# Minibinder mutants against a bacterial acetyltransferase

The target was bacterial [ribosomal protein bS18]-alanine N-acetyltransferase.

Target sequence: MTQVKDLELRVLVPADAPDLAALEAAVFDNVWDEQRFFTLLGQGSFIAVGAFQGNALCGYITAYSMGGEAEIVNLAVRQDLRRQAVGGTMLNCFLDRCRMIGVGRVVLDVRRGNRPALALYARCGFMQVGLRKKYYADSGEDALILERFL

Starting binder: MSEIQRRKQNLRRRLLRQMRRLFDALRKYGGDPSAEEKEEKIDKLEELLEELAEEDKRHAEEEDEALIRRQRRKLDEIEEEIDEVLA

Predicted starting complex, target first:
Amino acid sequence: MTQVKDLELRVLVPADAPDLAALEAAVFDNVWDEQRFFTLLGQGSFIAVGAFQGNALCGYITAYSMGGEAEIVNLAVRQDLRRQAVGGTMLNCFLDRCRMIGVGRVVLDVRRGNRPALALYARCGFMQVGLRKKYYADSGEDALILERFL
Amino acid sequence: MSEIQRRKQNLRRRLLRQMRRLFDALRKYGGDPSAEEKEEKIDKLEELLEELAEEDKRHAEEEDEALIRRQRRKLDEIEEEIDEVLA
Repeated sequence: MTQVKDLELRVLVPADAPDLAALEAAVFDNVWDEQRFFTLLGQGSFIAVGAFQGNALCGYITAYSMGGEAEIVNLAVRQDLRRQAVGGTMLNCFLDRCRMIGVGRVVLDVRRGNRPALALYARCGFMQVGLRKKYYADSGEDALILERFL
Repeated sequence: MSEIQRRKQNLRRRLLRQMRRLFDALRKYGGDPSAEEKEEKIDKLEELLEELAEEDKRHAEEEDEALIRRQRRKLDEIEEEIDEVLA
């Protein structure tokens, strides 16, 4: 039984593609269709962990994983649940999943100016290990490379 | 870690990096009718990356230098196509 303040976290499967696509569209400007997520969730290299309140998907982390390595692609939380530790709870669950499947290193790229995400990753043990200059073509903004060993 | 295992680790990191690049590209070009041909090329390249990933998984515990060299050459070719498509 899931309460309003309690989150249920689980690995997403292809059947979750409609809910994942809907949440991504609500958080970002309509970037992916449902069929694309269905295909990705069926691939062995793609991992997605979702956070649920009741049956409603309210946050997710997506990543690629291979041979002890993982790279986070997206982390999103429904706006009305931000600042309630949902992001940190999801990230810790994702890292626990990574440990279970033998991942020893997790990396990601994040916009240099995304202070909330930087703070979240730092609280969860990620450290900056590099920079990609002018990585985001739309703005010329640098990407910071963050890493955590598990 | 053996030299072959280090080469495998490097191959895996390169594969993941390219998978990330193509994911981000589909976010940029997806749903744009003028980019349909580019999107189709990206889909094909993602399939080739996934095939390499599955091959790596099947041979994860083997120390076969010839296989690693072949996989690296194929990844080099895929990366070149990705660079061209995203240019």

All structures and effects described here were predicted by computation, and none was measured in an experiment.

## p.Arg27Ala/p.Lys57Arg

The first mutant changed Arg27, in the binder's first helix, to alanine and Lys57, in its second, to arginine. Arg27 had formed a salt bridge with target Glu24 and leaned on Trp32, whereas Lys57 had no lasting partner. Predicted binding was stronger, and this became the working design. Ala27 still touched target Trp32, Arg57 reached target Gly44, and binder Glu50 gained a hydrogen bond to that glycine's backbone. The contacts at Gly44 may have helped, but neither swap could be credited alone.

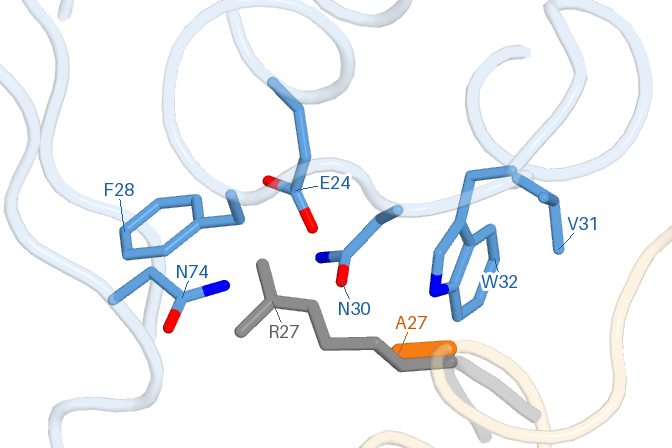
The p.Arg27Ala swap near target Glu24 and Trp32, with the old side chain gray, the new one orange and target residues blue. Throughout, dashed lines are the polar contacts of just the one model drawn; some don't hold up in repeat predictions, and the text doesn't count them.

## p.Ala53Met

Methionine replaced binder Ala53, which rested against target Met66 from the second helix. The swap was predicted to be strongly deleterious and was dropped. No reliable bound arrangement emerged, possibly because so long a side chain could not fit beside Met66.

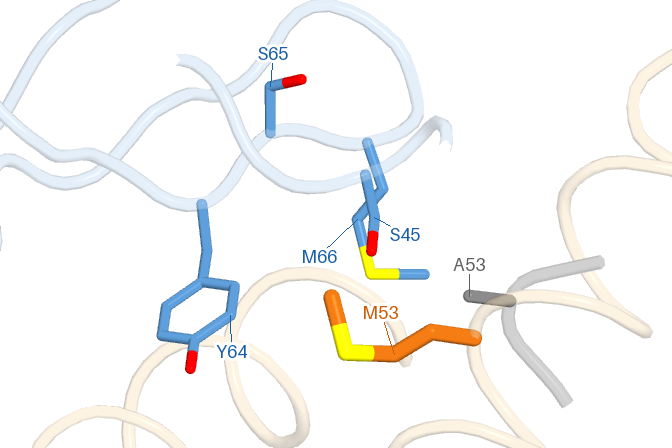
The p.Ala53Met swap beside target Ser45, Tyr64 and Met66.

## p.Arg20Lys

Lysine took the place of binder Arg20, a first-helix residue that lay against target Glu71 and Val73, formed a salt bridge with Glu71 and hydrogen-bonded to the Ile72 backbone. This was predicted to be beneficial and joined the working design. Lys20 kept the packing but traded those polar links for a salt bridge with target Asp109. Its smaller charged tip may have suited this acidic patch better.

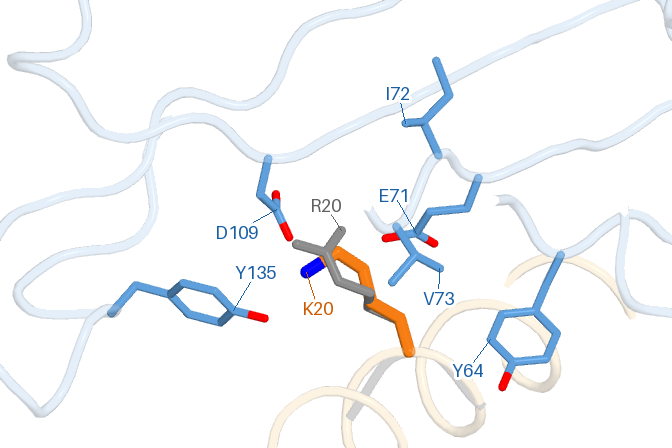
The p.Arg20Lys swap among target Glu71, Ile72, Val73 and Asp109.

## p.Phe23Ile/p.Asp43Glu

Binder Phe23 became isoleucine and Asp43 became glutamate. From the first helix, the phenyl ring had nestled among target Trp32, Phe37, Leu40, Phe46, Tyr64 and Val73, while the aspartate, on the second, paired with target Arg36. Predicted binding was weaker, so both swaps were discarded. Ile23 fell short of target Phe37 and Phe46, and Glu43 held no steady contact. An underfilled hydrophobic pocket, the lost salt bridge or both could have been responsible.

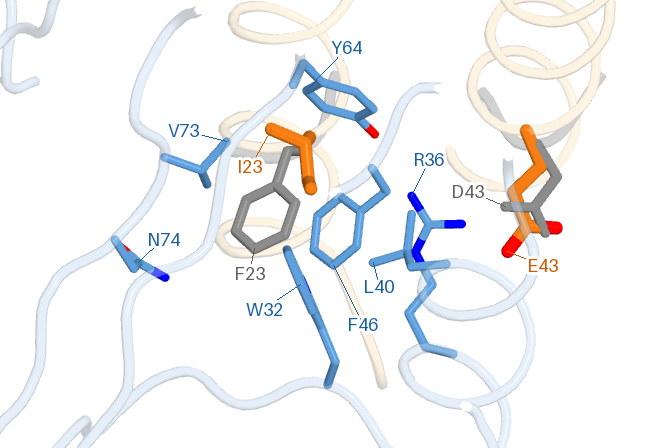
The p.Phe23Ile/p.Asp43Glu swaps with target Trp32, Arg36, Phe46 and Tyr64.

## p.Ala27Arg

Arginine returned at binder position 27, where alanine touched target Trp32 and made a backbone hydrogen bond to Asn30. The reversal was predicted to be neutral, and Ala27 stayed. Arg27 kept those contacts, regained the bridge to target Glu24, touched Phe28 and hydrogen-bonded to Asn74. The cost of ordering and desolvating a long, charged side chain may have cancelled these gains.

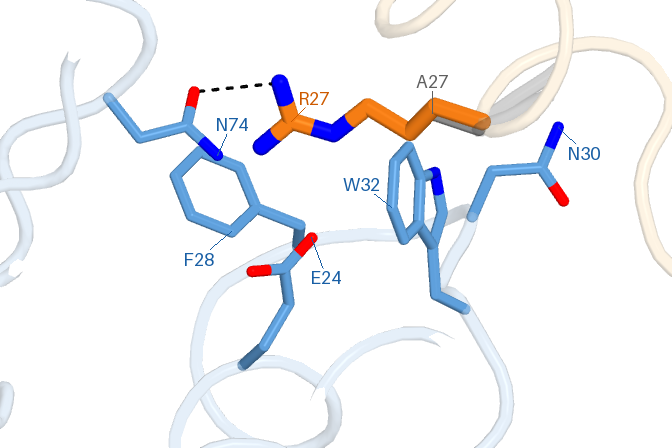
The p.Ala27Arg swap near target Glu24, Phe28, Trp32 and Asn74.

## p.Phe23Arg

Here arginine replaced binder Phe23 in the pocket lined by target Trp32, Phe37, Phe46 and their neighbors. Predicted binding was far weaker, and phenylalanine was retained. Arg23 found a salt bridge with target Glu24 but packed only against Trp32 and Val73. The new ion pair probably could not make up for the lost aromatic packing.

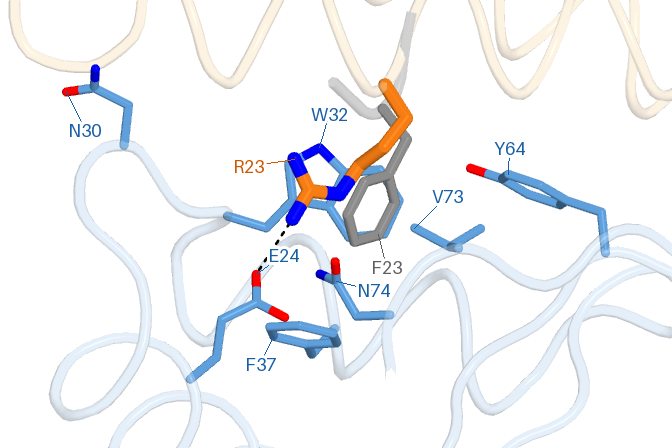
The p.Phe23Arg swap among target Glu24, Trp32, Phe37 and Val73.

## p.Leu16Arg

Leu16, on the binder's first helix, was swapped for arginine. It had sat against target Tyr64, Ser65, Met66, Glu69 and Ala70. The change was predicted to be highly deleterious and was not kept. Arg16 formed salt bridges with target Glu69 and Glu71, but left Ser65, Met66 and Ala70 and approached the positive Arg105. Binder Met19 also lost its hold on target Ser45 and Met66. Snug packing seemed to matter more here than added charge pairs.

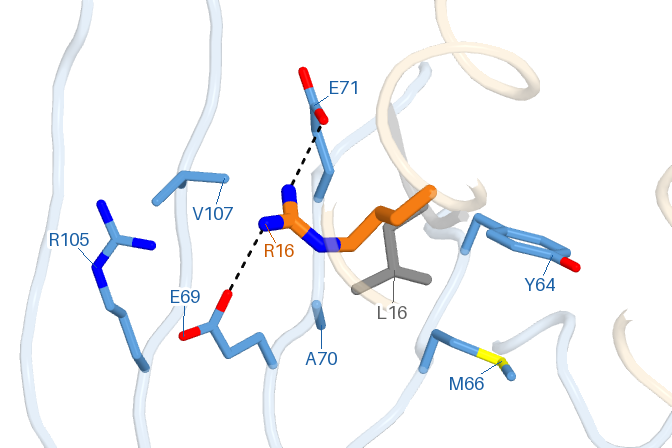
The p.Leu16Arg swap with target Tyr64, Met66, Glu69, Glu71 and Arg105.

## p.Leu15Val

Next door, binder Leu15, which touched target Met66, was shortened to valine. The mutant showed stronger predicted binding and became the working design. Val15 still met Met66, although binder Met19 no longer did. Farther away, binder Leu26 reached target Trp32, and binder Glu50 hydrogen-bonded to the backbone of target Ser45. The smaller side chain may have let both helices settle more favorably.

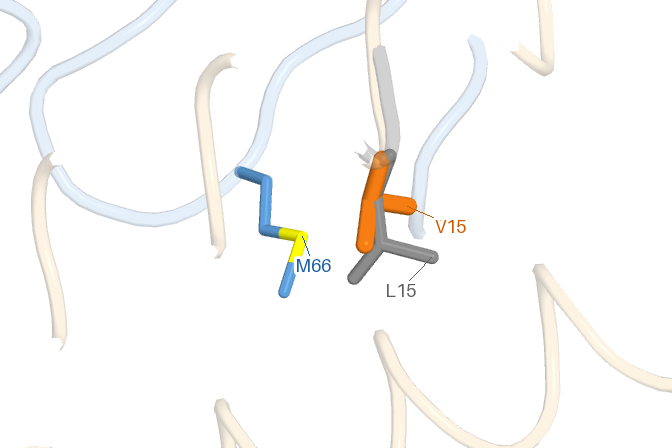
The p.Leu15Val swap beside target Met66.

## p.Met19Ile

Isoleucine replaced binder Met19, which stretched from the first helix to target Ser45 and Tyr64. Predicted binding weakened, so methionine stayed. Ile19 reached only Tyr64, and binder Phe23 lost touch with target Phe37, though binder Asp24 and Glu46 gained contacts with target Tyr135 and Tyr64, respectively. Branching close to the backbone may have disturbed the seating of the nearby phenyl ring.

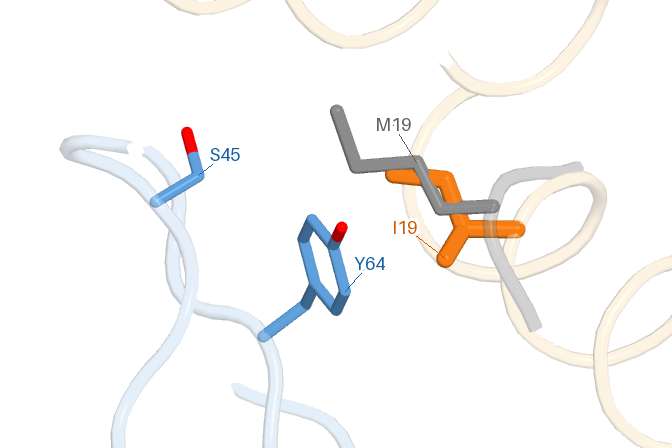
The p.Met19Ile swap beside target Ser45 and Tyr64.

## p.Asp24Phe

Binder Asp24, a first-helix residue hydrogen-bonded to target Tyr135, became phenylalanine. This swap was predicted to be severely deleterious and was set aside. The complex could not be modelled with confidence, so the cause was uncertain, but a bulky ring may have been a poor substitute for a small polar partner.

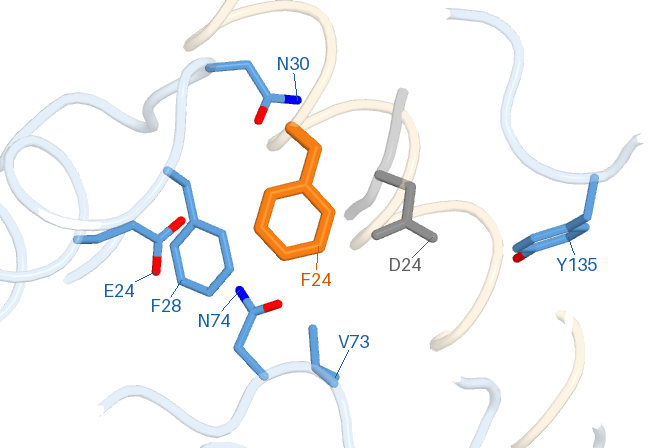
The p.Asp24Phe swap, overlaid on the working design's pose, near target Phe28, Asn74 and Tyr135.

## p.Ala53Ile

Binder Ala53, still against target Met66, was changed to isoleucine. Predicted binding was about the same, and the working design kept alanine. Ile53 touched target Ser45 as well as Met66, while binder Met19 lost Ser45 and binder Asp24 lost its bond to target Tyr135. Target Arg36 switched partners from binder Glu39 to Glu46. The site apparently accepted a compact, branched side chain more readily than methionine, with gains and losses balancing.

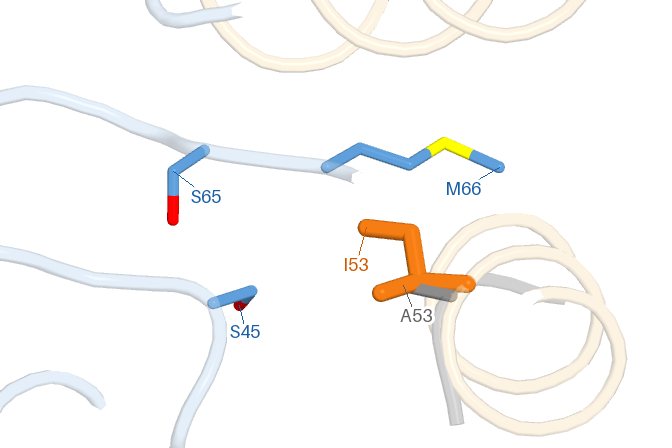
The p.Ala53Ile swap with target Ser45, Ser65 and Met66.

## p.Leu16Tyr/p.Glu46Met

This mutant put tyrosine at binder Leu16, which fitted against the target stretch from Tyr64 to Ala70, and methionine at binder Glu46, a second-helix residue with no regular partner. Predicted binding was much weaker, and neither swap was kept. No dependable pose was obtained. Crowding by the tyrosine ring was plausible, but its effect could not be separated from that of Met46.

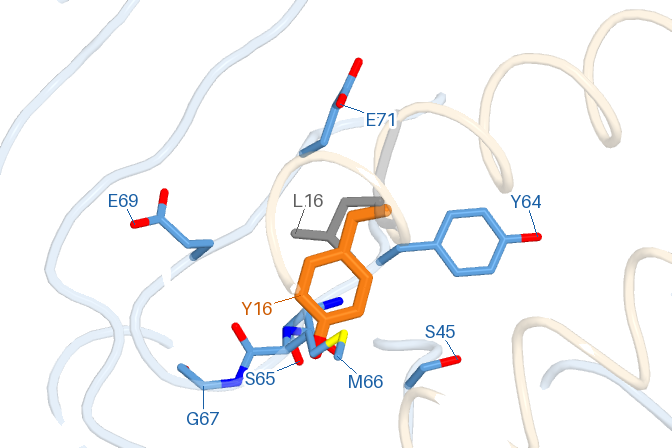
The p.Leu16Tyr swap, overlaid on the working design's pose, near target Tyr64, Met66 and Glu69.

## p.Arg12Leu

Leucine replaced Arg12, which lay along target Met66 and Gly67 from the binder's first helix. The swap was predicted to be strongly deleterious, so arginine remained. Leu12 held Met66 but not Gly67. Binder Leu16 lost target Ala70, and binder Asp24 and Glu50 lost hydrogen bonds, although binder Gln9 gained one to target Glu69. Arginine's reach along this loop may have helped align the whole interface.

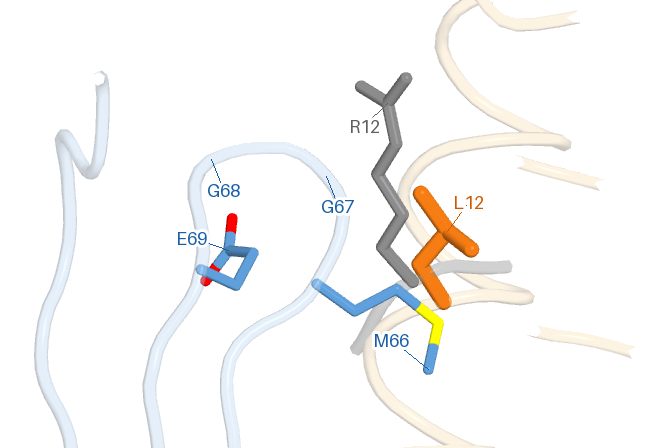
The p.Arg12Leu swap beside target Met66, Gly67, Gly68 and Glu69.

## p.Leu52Phe

Binder Leu52, on the second helix, only grazed target Met66 and was changed to phenylalanine. Predicted binding became far weaker, and the mutant was discarded. It gave no trustworthy pose, and leucine's marginal contact did not explain the loss. The ring might have upset packing within the binder itself.

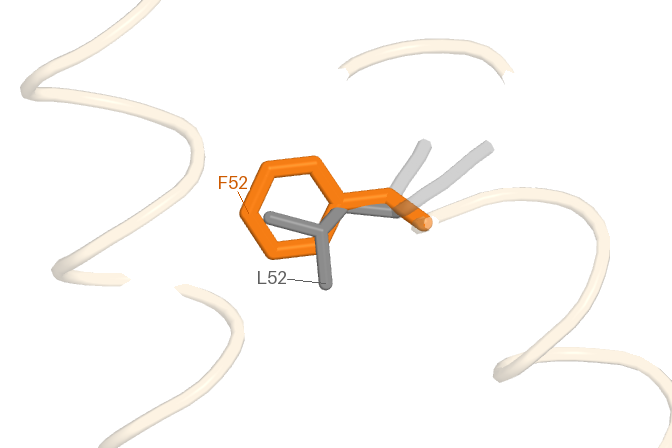
The p.Leu52Phe swap, with no target residue near enough to be drawn.

## p.Arg57Ala

Binder Arg57, resting on target Gly44, was trimmed to alanine. The effect was predicted to be neutral, and the working design kept arginine. Ala57 made no persistent contact, and binder Asp24, Leu26 and Glu50 lost their links to target Tyr135, Trp32 and the Ser45 backbone, respectively. These contacts therefore looked dispensable, which left the first mutant's gain without a clear explanation.

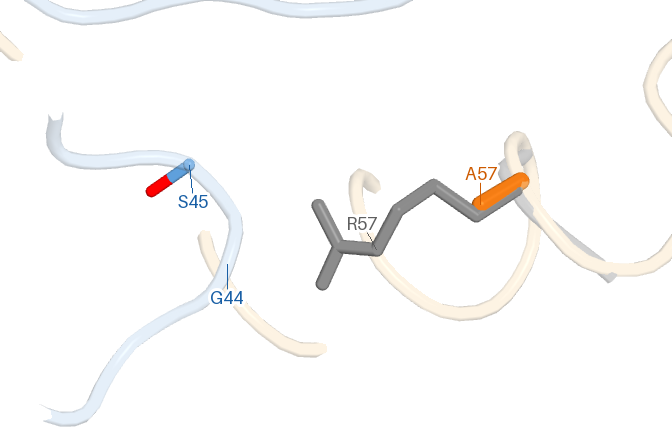
The p.Arg57Ala swap near target Gly44 and Ser45.

## p.Arg13Asp/p.Arg17Met

On the binder's first helix, Arg13 became aspartate and Arg17 methionine. Arg13 had paired with target Glu69 beside the like-charged Arg105. Arg17 had bridged target Glu71 and Asp109, hydrogen-bonded to Tyr135 and lain against Arg132. Together the swaps were predicted to be highly deleterious and were dropped. Asp13 paired with target Arg105 but faced the negative Glu69, while Met17 merely brushed target Glu71 and Arg132. The acidic patch probably needed positive partners, though the loss could not be assigned to either swap.

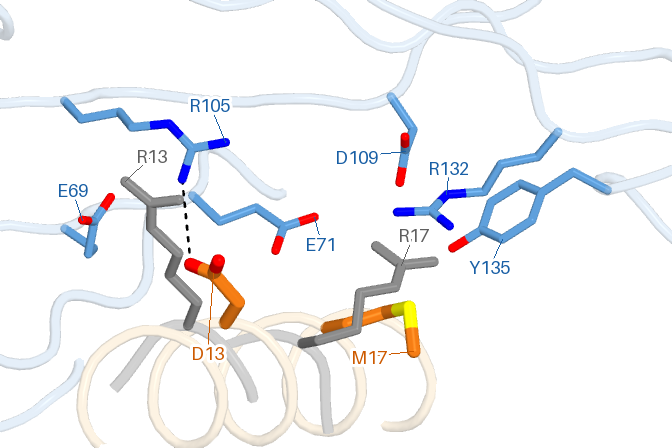
The p.Arg13Asp/p.Arg17Met swaps among target Glu69, Glu71, Arg105, Asp109 and Arg132.

## p.Met19Gln/p.Ala53Val

Glutamine replaced binder Met19, which touched target Ser45 and Tyr64, and valine replaced binder Ala53, next to target Met66. Predicted binding was essentially unchanged, and the working design stood. Gln19 stayed on Tyr64 and hydrogen-bonded to Ser45, while Val53 touched Ser45 and Met66. Binder Asp24 and Arg57 lost their contacts. Glutamine, uncharged and similar in shape, seemed a fair stand-in for methionine, at least alongside Val53.

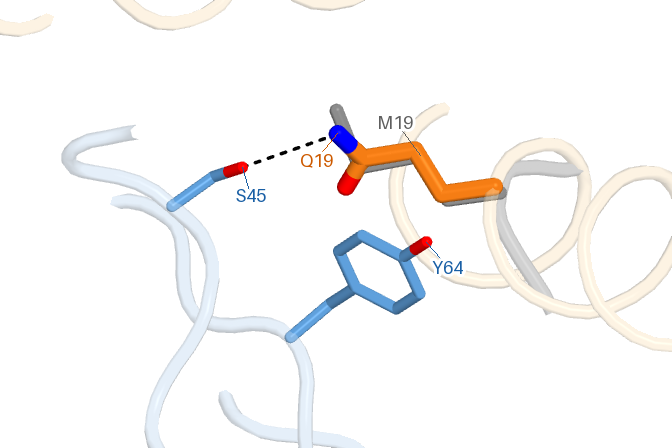
The p.Met19Gln swap beside target Ser45 and Tyr64.

## p.Met19Lys

Binder Met19, against target Ser45 and Tyr64, was changed to lysine. Predicted binding was much weaker, and methionine was kept. No convincing placement on the target emerged. Since glutamine had been tolerated, the likelier problem was burying a charge, rather than polarity as such.

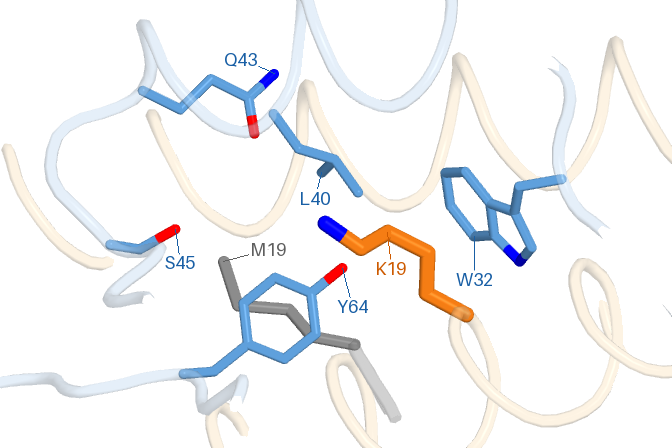
The p.Met19Lys swap, overlaid on the working design's pose, near target Leu40, Ser45 and Tyr64.

## The final design: p.Leu15Val/p.Arg20Lys/p.Arg27Ala/p.Lys57Arg

The best design overall carried these four swaps. Its predicted binding was far stronger than that of the starting binder, and its interface was modelled with confidence.

Final sequence: MSEIQRRKQNLRRRVLRQMKRLFDALAKYGGDPSAEEKEEKIDKLEELLEELAEEDRRHAEEEDEALIRRQRRKLDEIEEEIDEVLA

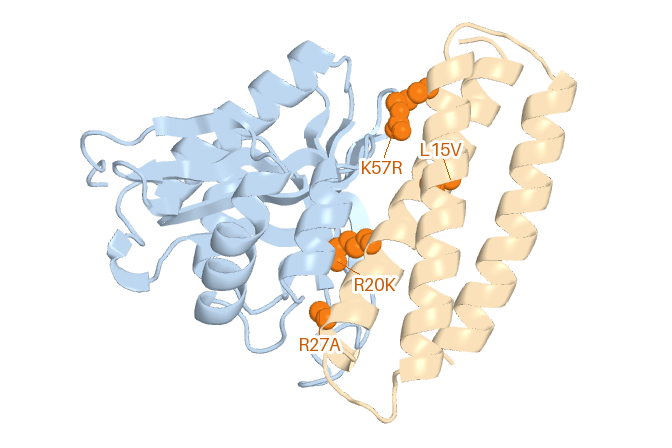
The whole final complex, with the target pale blue, the binder pale orange and side chains that differ from the start as orange spheres.

## What the target wanted from a binder

The predictions favored a hydrophobic stripe along the binder's first helix. Phe23 filled the pocket around target Trp32, Phe37 and Phe46, and Leu16 fitted beside target Tyr64 and Met66. Between them, binder position 19 did best with a flexible, uncharged side chain, while valine was preferred to leucine at position 15.

Beside that stripe, the models favored positive binder residues: Arg12 along target Met66 and Gly67, and Arg13, Arg17 and Lys20 facing target Glu69, Glu71 and Asp109. Lysine outperformed arginine at position 20, although its salt bridge was absent from the final model. Binder Asp24 was best left in place, even though its hydrogen bond seemed expendable. On the second helix, Glu39 and Asp43 paired with target Arg36 and Glu50 bonded to target Gly44 and Ser45, but none was changed alone. Binder positions 27 and 57 accepted either alanine or arginine, and position 53 took alanine, isoleucine or, with Gln19, valine.

The predictions argued against positive charge at binder positions 16, 19 and 23, isoleucine at 19, leucine at 12, methionine at 53, phenylalanine at 24 or 52, and replacing the arginines at 13 and 17 together. New salt bridges did not rescue predicted binding when they came at the expense of the central hydrophobic packing.